The target is a tail assembly chaperone from Salimicrobium, or possibly one domain of it: MAIYLTIKDEEIEGKGSFKAVYHADEHYSIKDEKGNKQAEGIAVIYEGILRKDPVALVHLWDCLLAGKNKRPNKSTIEDALAEASNDGEDFEPLFQDGVQILEGSGFFKEKVTEMWNQMEQAKEFMKDEDKAMVDMQYKQLNEARKELNRQKK

The starting design is an 89-residue minibinder: MNLKKKSDEEIIELLKSLIKKAKDKGHDIVKIFNKFIDNKDDEDYEIDKEDFMELIKNLGLLGAIIFIIAIYHLSKKAPKKAKKILKKL

A model of the two together, with the target as the first chain:
Amino acid sequence: MAIYLTIKDEEIEGKGSFKAVYHADEHYSIKDEKGNKQAEGIAVIYEGILRKDPVALVHLWDCLLAGKNKRPNKSTIEDALAEASNDGEDFEPLFQDGVQILEGSGFFKEKVTEMWNQMEQAKEFMKDEDKAMVDMQYKQLNEARKELNRQKK
Amino acid sequence: MNLKKKSDEEIIELLKSLIKKAKDKGHDIVKIFNKFIDNKDDEDYEIDKEDFMELIKNLGLLGAIIFIIAIYHLSKKAPKKAKKILKKL
Repeated sequence: MAIYLTIKDEEIEGKGSFKAVYHADEHYSIKDEKGNKQAEGIAVIYEGILRKDPVALVHLWDCLLAGKNKRPNKSTIEDALAEASNDGEDFEPLFQDGVQILEGSGFFKEKVTEMWNQMEQAKEFMKDEDKAMVDMQYKQLNEARKELNRQKK
Repeated sequence: MNLKKKSDEEIIELLKSLIKKAKDKGHDIVKIFNKFIDNKDDEDYEIDKEDFMELIKNLGLLGAIIFIIAIYHLSKKAPKKAKKILKKL
């Protein structure tokens, strides 16, 4: 499974890989001072995609391209995403691609599923009002997930 | 995310890391930490909706959840150490 982005007039393939996961954990995970992960980098990126945050698209592609020999820098990825979105007018297809690769790749799908499970399990450590706020956020994220999957081409 | 196995010092360092990450992005979430510590003796205290949404905006939902659970744990187990973090922030 792969998604594509035009970078400097070339169509560049983005795929799941170990390097993508390692890069996500190095740069985009939630870690303590000793470097131990508290939240997976892929999970953090996936939440951002569901919130339709364009910065999450930059982070996703930064990870997908981690193993390339001529790896574009973040500034180049930002410019490519600006172009692909018609200067920010429409990010929707890019978010749809993001959900597709994150949910469909064997390198990412289990980490994505674990994110949903961890949100549900986190409520065991929370009080009633905090649980209700997590439930509301979970519902909003799940609605975004369904919308982005329903509109795929 | 198993905070029960972490020492008080490890939880403090996790909270410092999250606060620093938000501050590096220009967001100051220390006020939310202060409210929690000011109410440490109230076993029914919960973070209000406005502050929870501010944590989500600054840290994402996963970061906000980790922050809240760590504060609940620290405020019950090491409230004096928590106040020392405030003086350094």

The binder's fourth helix lies against a largely nonpolar patch of the target that includes Ala43, Met115, Met119, Phe125 and Val134. Its first helix meets the target loop around Asp32 and Glu33, while a binder loop runs beside the target's Lys127, Glu129 and Asp130. All structures and binding outcomes here are computational predictions, and none has been measured.

## Round 1: L62Y

The binder's Leu62, in helix 4, sits against target Ala39, Ala43, Val44, Met115 and Met119, and its backbone hydrogen-bonds to Glu47. With tyrosine there, the design ranks worse, and the starting sequence remains the running best. No reliable pose emerges, but a rigid ring with a polar tip probably fits this greasy pocket poorly.

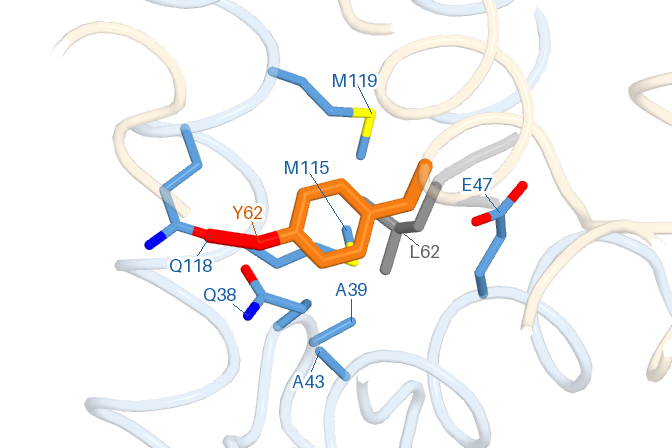
L62Y near target Ala43, Glu47, Met115 and Met119, with the old side chain gray, the new one orange and target residues blue. Here and below, any dashes link polar atoms that lie close in one sampled model; the text counts only contacts that most of the models share.

## Round 2: F52I, I65Y and I69L

In binder helix 3, Phe52 touches target Met133 and Val134. In helix 4, Ile65 meets target Met126 and Val134, and Ile69 meets Ala122, Phe125 and Met126. The triple mutant comes out behind in the prediction and is dropped. Its pose is uncertain, and any of these changes in shape could upset the nonpolar packing.

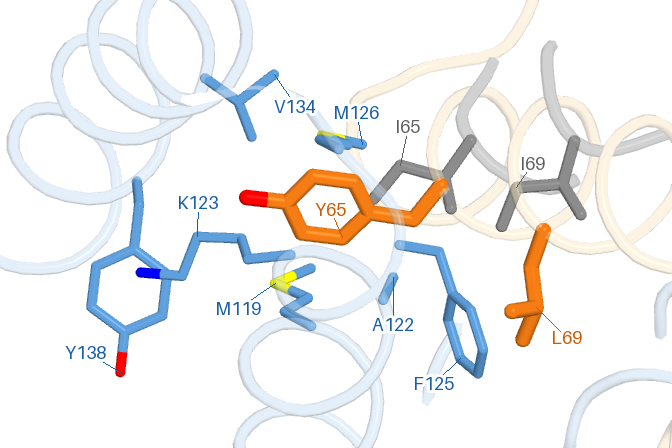
I65Y and I69L beside target Ala122, Phe125, Met126 and Val134.

## Round 3: E46H, F52T and L62E

The binder's loop residue Glu46 hydrogen-bonds to the backbone of target Glu129 and Asp130, despite sharing their charge, while Phe52 and Leu62 make the nonpolar contacts described above. This set ranks far worse and is discarded. The complex cannot be modelled with confidence. Burying a charge at position 62 is a plausible cost, though the other mutations may contribute.

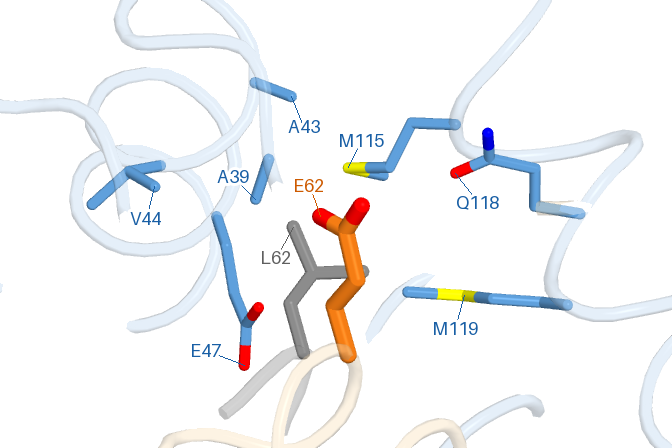
L62E among target Ala43, Val44, Glu47, Met115 and Met119.

## Round 4: K4R

Lys4, near the binder's N-terminus, rests on target Phe125. Arginine leaves predicted binding about the same, so lysine stays. The new residue touches the same ring, and one long, positive side chain seems to serve as well as the other.

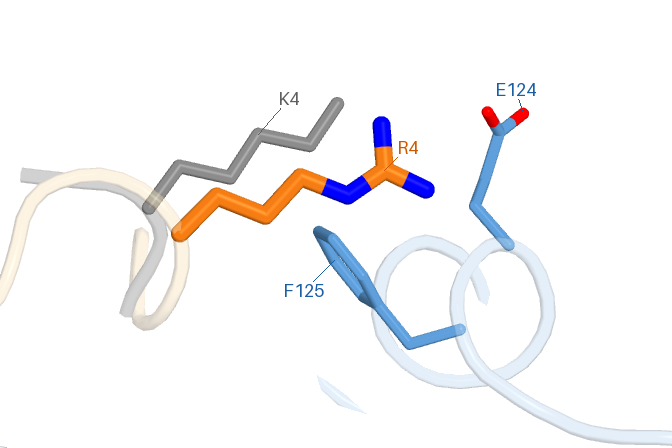
K4R next to target Glu124 and Phe125.

## Round 5: E13S

Glu13, in binder helix 1, lies against target Glu33, putting like charges close together. Serine is predicted to improve binding, and this design becomes the running best. Ser13 touches target Asp32 and hydrogen-bonds to the backbone of Glu33, although binder Lys6 loses its salt bridge to Asp32. Trading repulsion for a short hydrogen bond likely suits this acidic loop.

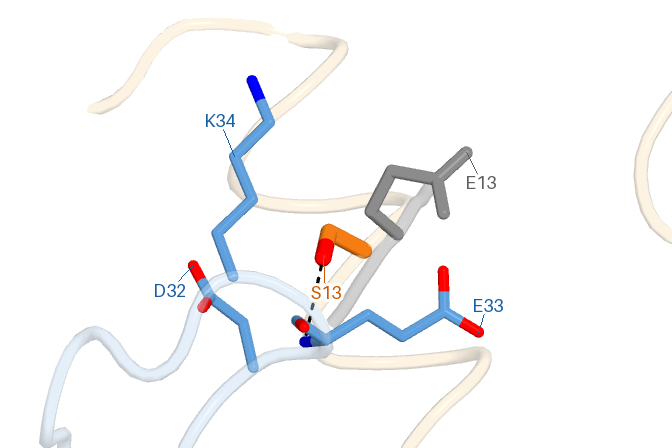
E13S facing target Asp32, Glu33 and Lys34.

## Round 6: L14I

Next along the binder helix, Leu14 contacts target Asp32 and Gln38. The isoleucine version ranks better and is carried forward. In this model Ile14 touches only Gln38, so the contacts do not explain the gain. Branching closer to the backbone may simply fit the space more comfortably.

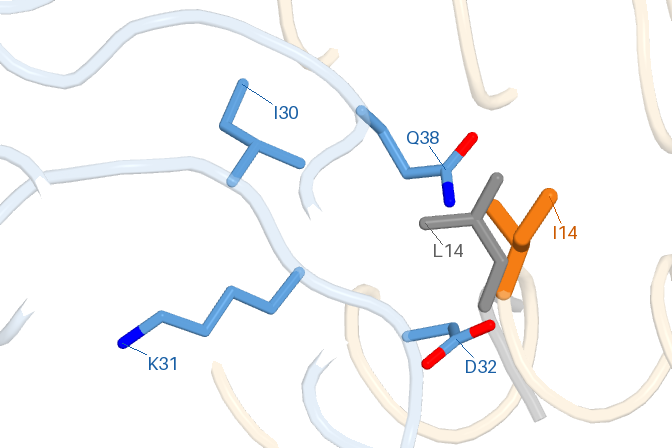
L14I beside target Asp32 and Gln38.

## Round 7: S17H

The binder's Ser17, also in helix 1, hydrogen-bonds to the backbone of target Lys31 and touches Asp32. Histidine is computed to be unfavorable and is not kept. It preserves the hydrogen bond and leans on target Ile30 and Lys31 in place of Asp32. The ring may be too bulky where helix and loop approach so closely.

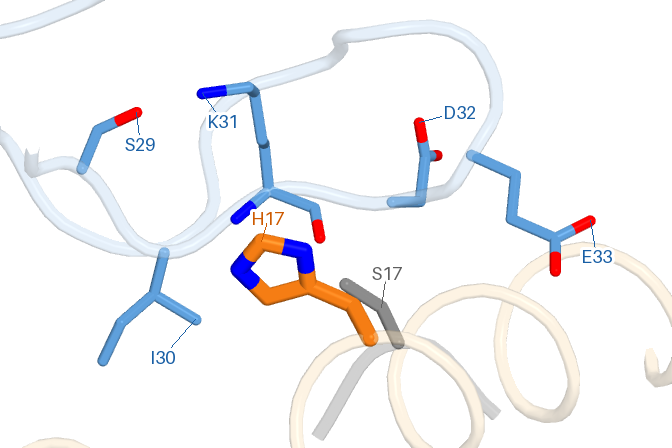
S17H against target Ile30, Lys31 and Asp32.

## Round 8: L62W

In the running best, binder Leu62 nestles among target Ala43, Val44, Met115 and Gln118. Tryptophan comes out far behind in the prediction, and leucine stays. Trp62 keeps the backbone bond to target Glu47 and reaches Met119, but leaves Ala43 and Val44. Binder Phe52 and Ile65 lose contacts too, suggesting that the large ring pries the surfaces apart.

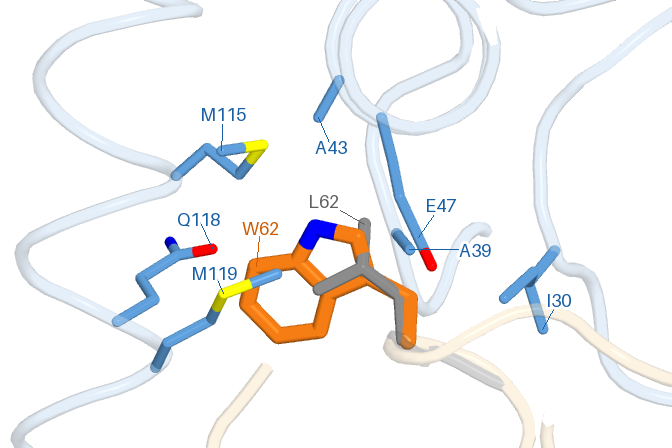
L62W near target Ala43, Glu47, Met115, Gln118 and Met119.

## Round 9: S13K, E43R and G60Q

Binder Ser13 bonds to the backbone of target Glu33, the backbone of binder Glu43 bonds to target Lys127, and binder Gly60 only grazes target Glu47. Together the mutations rank far worse and are rejected. Lys13 touches Glu33 without the hydrogen bond, Arg43 finds no lasting partner, and Gln60 reaches target Val44 and Glu47. Lost bonds or crowding near helix 4 could each be responsible.

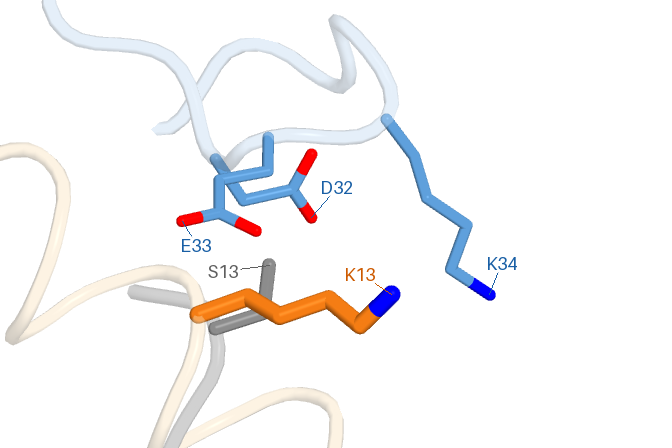
S13K alongside target Asp32, Glu33 and Lys34.

## Round 10: S17G

This mutation removes the side chain that binder Ser17 places against target Lys31 and Asp32. The prediction puts glycine ahead, making it part of the running best. Gly17 only brushes the target loop, while binder Tyr72 gains contacts with target Phe125 and Met126. Given the histidine result, room at position 17 seems to matter more than a hydrogen bond.

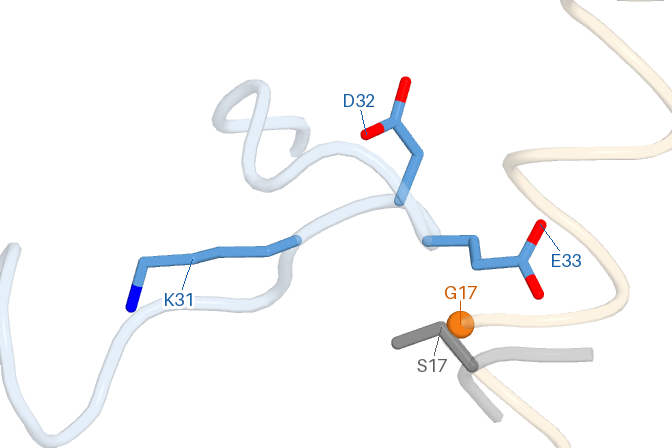
S17G opposite target Lys31, Asp32 and Glu33.

## Round 11: K21R, E46S and I56L

Lys21 in binder helix 1 touches target Ile30, binder Glu46 sits close to the like charge of target Asp130, and Ile56 in helix 3 meets target Gln137. The combination is computed to be favorable, and all three are carried forward.

Arg21 adds hydrogen bonds to the backbone of target Tyr28 and Ser29. Ser46 sheds the negative charge and bonds to target Glu129, echoing round 5, and Leu56 extends to target Arg51. Each could help, but none is tested alone.

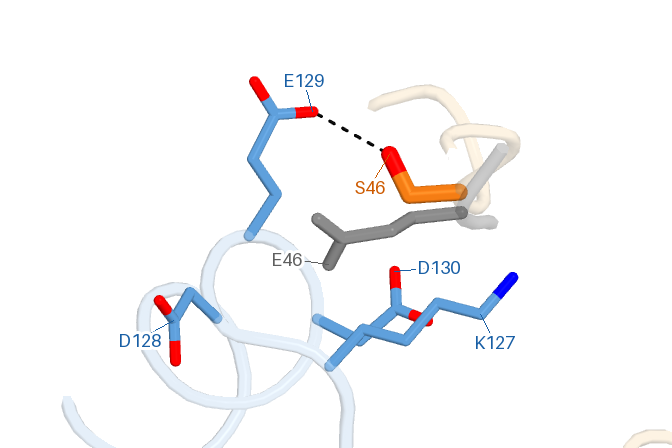
E46S beside target Lys127, Glu129 and Asp130.

## Round 12: I12L, G17K and L59F

Binder Ile12 has no consistent target contact, Gly17 skims the loop around target Asp32, and Leu59 in helix 3 just reaches target Ile30. The set is predicted to impair binding and is left behind. Lys17 touches Asp32, while Leu12 and Phe59 stay off the target. Binder Ser13 loses hydrogen bonds to Asp32 and Glu33, consistent with lysine pushing the loop away, though the cause is not isolated.

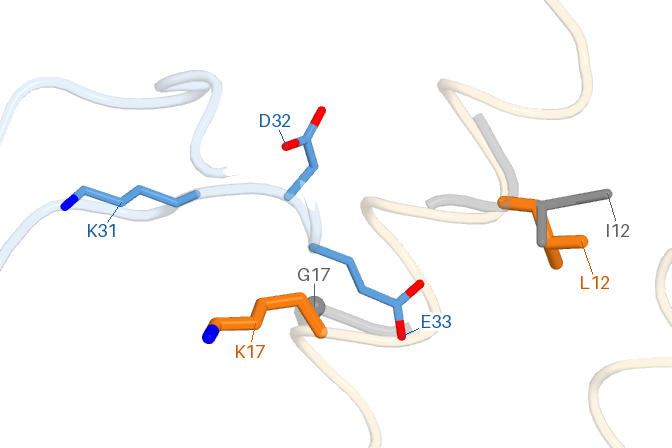
G17K and I12L, shown with target Lys31, Asp32 and Glu33.

## Round 13: R21N, I66T and Y72H

Binder Arg21 bonds to the backbone of target Tyr28 and Ser29. In helix 4, Ile66 touches target Gln38, and Tyr72 covers target Phe125, Met126 and Lys127 while bonding to Asp130. This design ranks worse, leaving the running best unchanged. Asn21 loses the backbone bonds, Thr66 loses its contact, and His72 keeps only Lys127 and Asp130. The smaller side chains probably fall short of their partners.

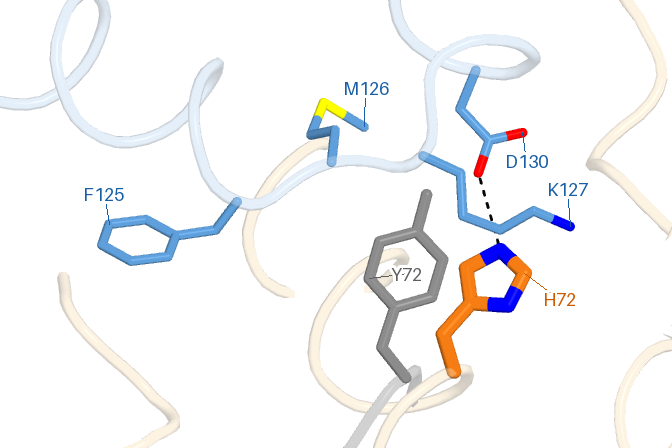
Y72H near target Phe125, Met126, Lys127 and Asp130.

## Round 14: I14V

The binder's Ile14 now touches both Asp32 and Gln38 of the target. Valine ranks about level and is not adopted. It keeps the same partners, which suggests that the early branch shared by valine and isoleucine matters more than length.

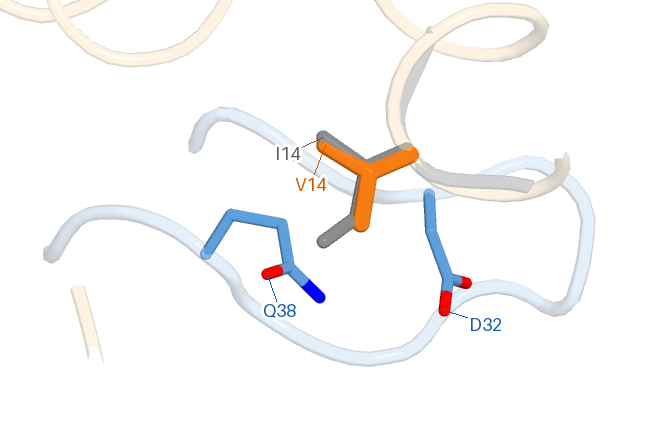
I14V next to target Asp32 and Gln38.

## Round 15: I65L

Binder Ile65 lies among target Met119, Met126 and Val134. Leucine makes no clear difference to predicted binding, so isoleucine stays. Leu65 adds target Ala122, while binder Leu61 loses target Val134 and Tyr138. These shifts may cancel, with the flexible methionines accommodating either shape.

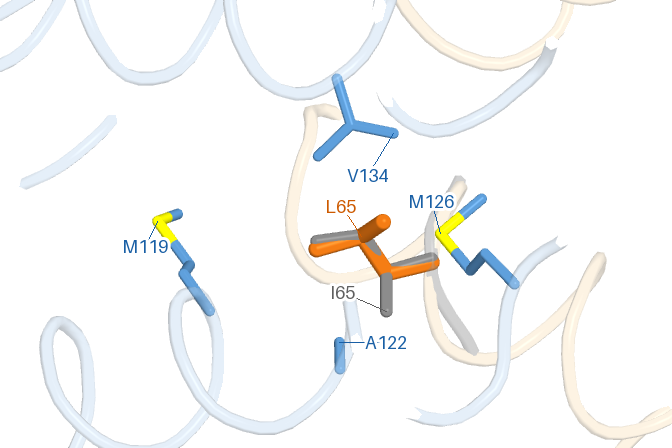
I65L among target Met119, Ala122, Met126 and Val134.

## Round 16: M1Q, L61F and Y72H

Binder Met1 touches target Gln118, Leu61 in helix 4 sits among target Met119, Val134, Gln137, Tyr138 and Leu141, and Tyr72 spans target Phe125 to Asp130. The mutant falls behind in the prediction and is not kept. Phe61 retains leucine's partners, but Gln1 leaves Gln118 and His72 has no stable contact. Losing tyrosine is a suspect, as in round 13, although it is never mutated alone.

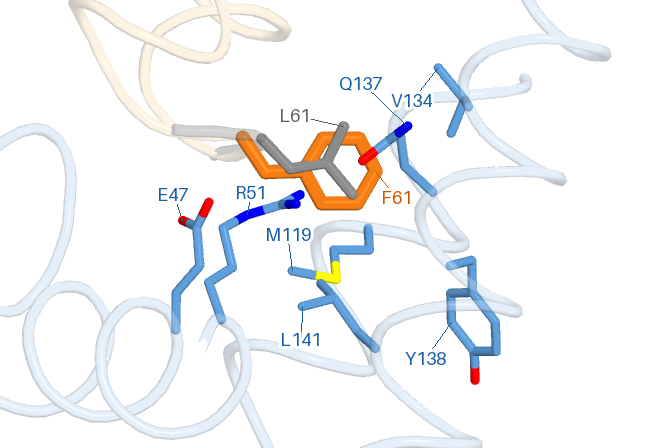
L61F surrounded by target Glu47, Met119, Val134, Gln137, Tyr138 and Leu141.

## The final design

The overall best comes from round 11 and carries E13S, L14I, S17G, K21R, E46S and I56L. It ranks far better than the start, with a confidently predicted interface.

Its sequence is: MNLKKKSDEEIISILKGLIKRAKDKGHDIVKIFNKFIDNKDDEDYSIDKEDFMELLKNLGLLGAIIFIIAIYHLSKKAPKKAKKILKKL

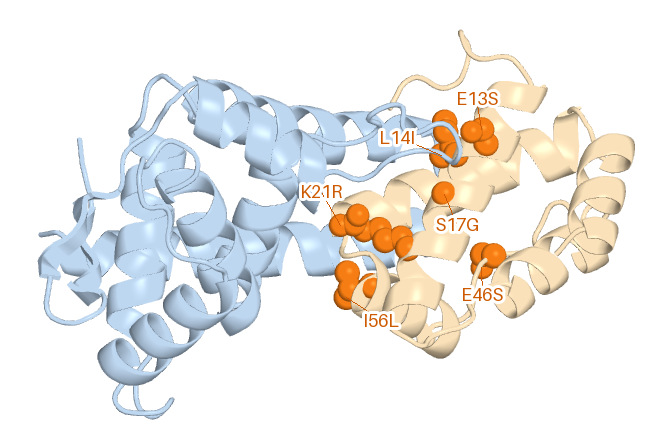
The final complex, with the target pale blue, the binder pale orange and side chains that differ from the start as orange spheres.

## What this target wants

The predictions favor a nonpolar core of binder Leu61, Leu62, Ile65 and Ile69, flanked by Phe52 and Leu56, against the target's methionine-rich surface. Position 62 appears to need a medium aliphatic side chain, while position 65 accepts isoleucine or leucine. Tyr72 offers both a ring for packing and a hydroxyl for target Asp130.

Facing the target loop around Asp32, the predictions favor small binder residues: serine at 13, isoleucine or valine at 14, and glycine at 17. Arg21 reaching the target backbone and Ser46 beside target Glu129 also look suitable, though they are supported only as part of a group.

The predictions argue against aromatic rings at binder position 62, bulk at 17 and a negative charge at 13. Less certainly, they also disfavor charge in the core and shorter side chains at 21, 66 and 72.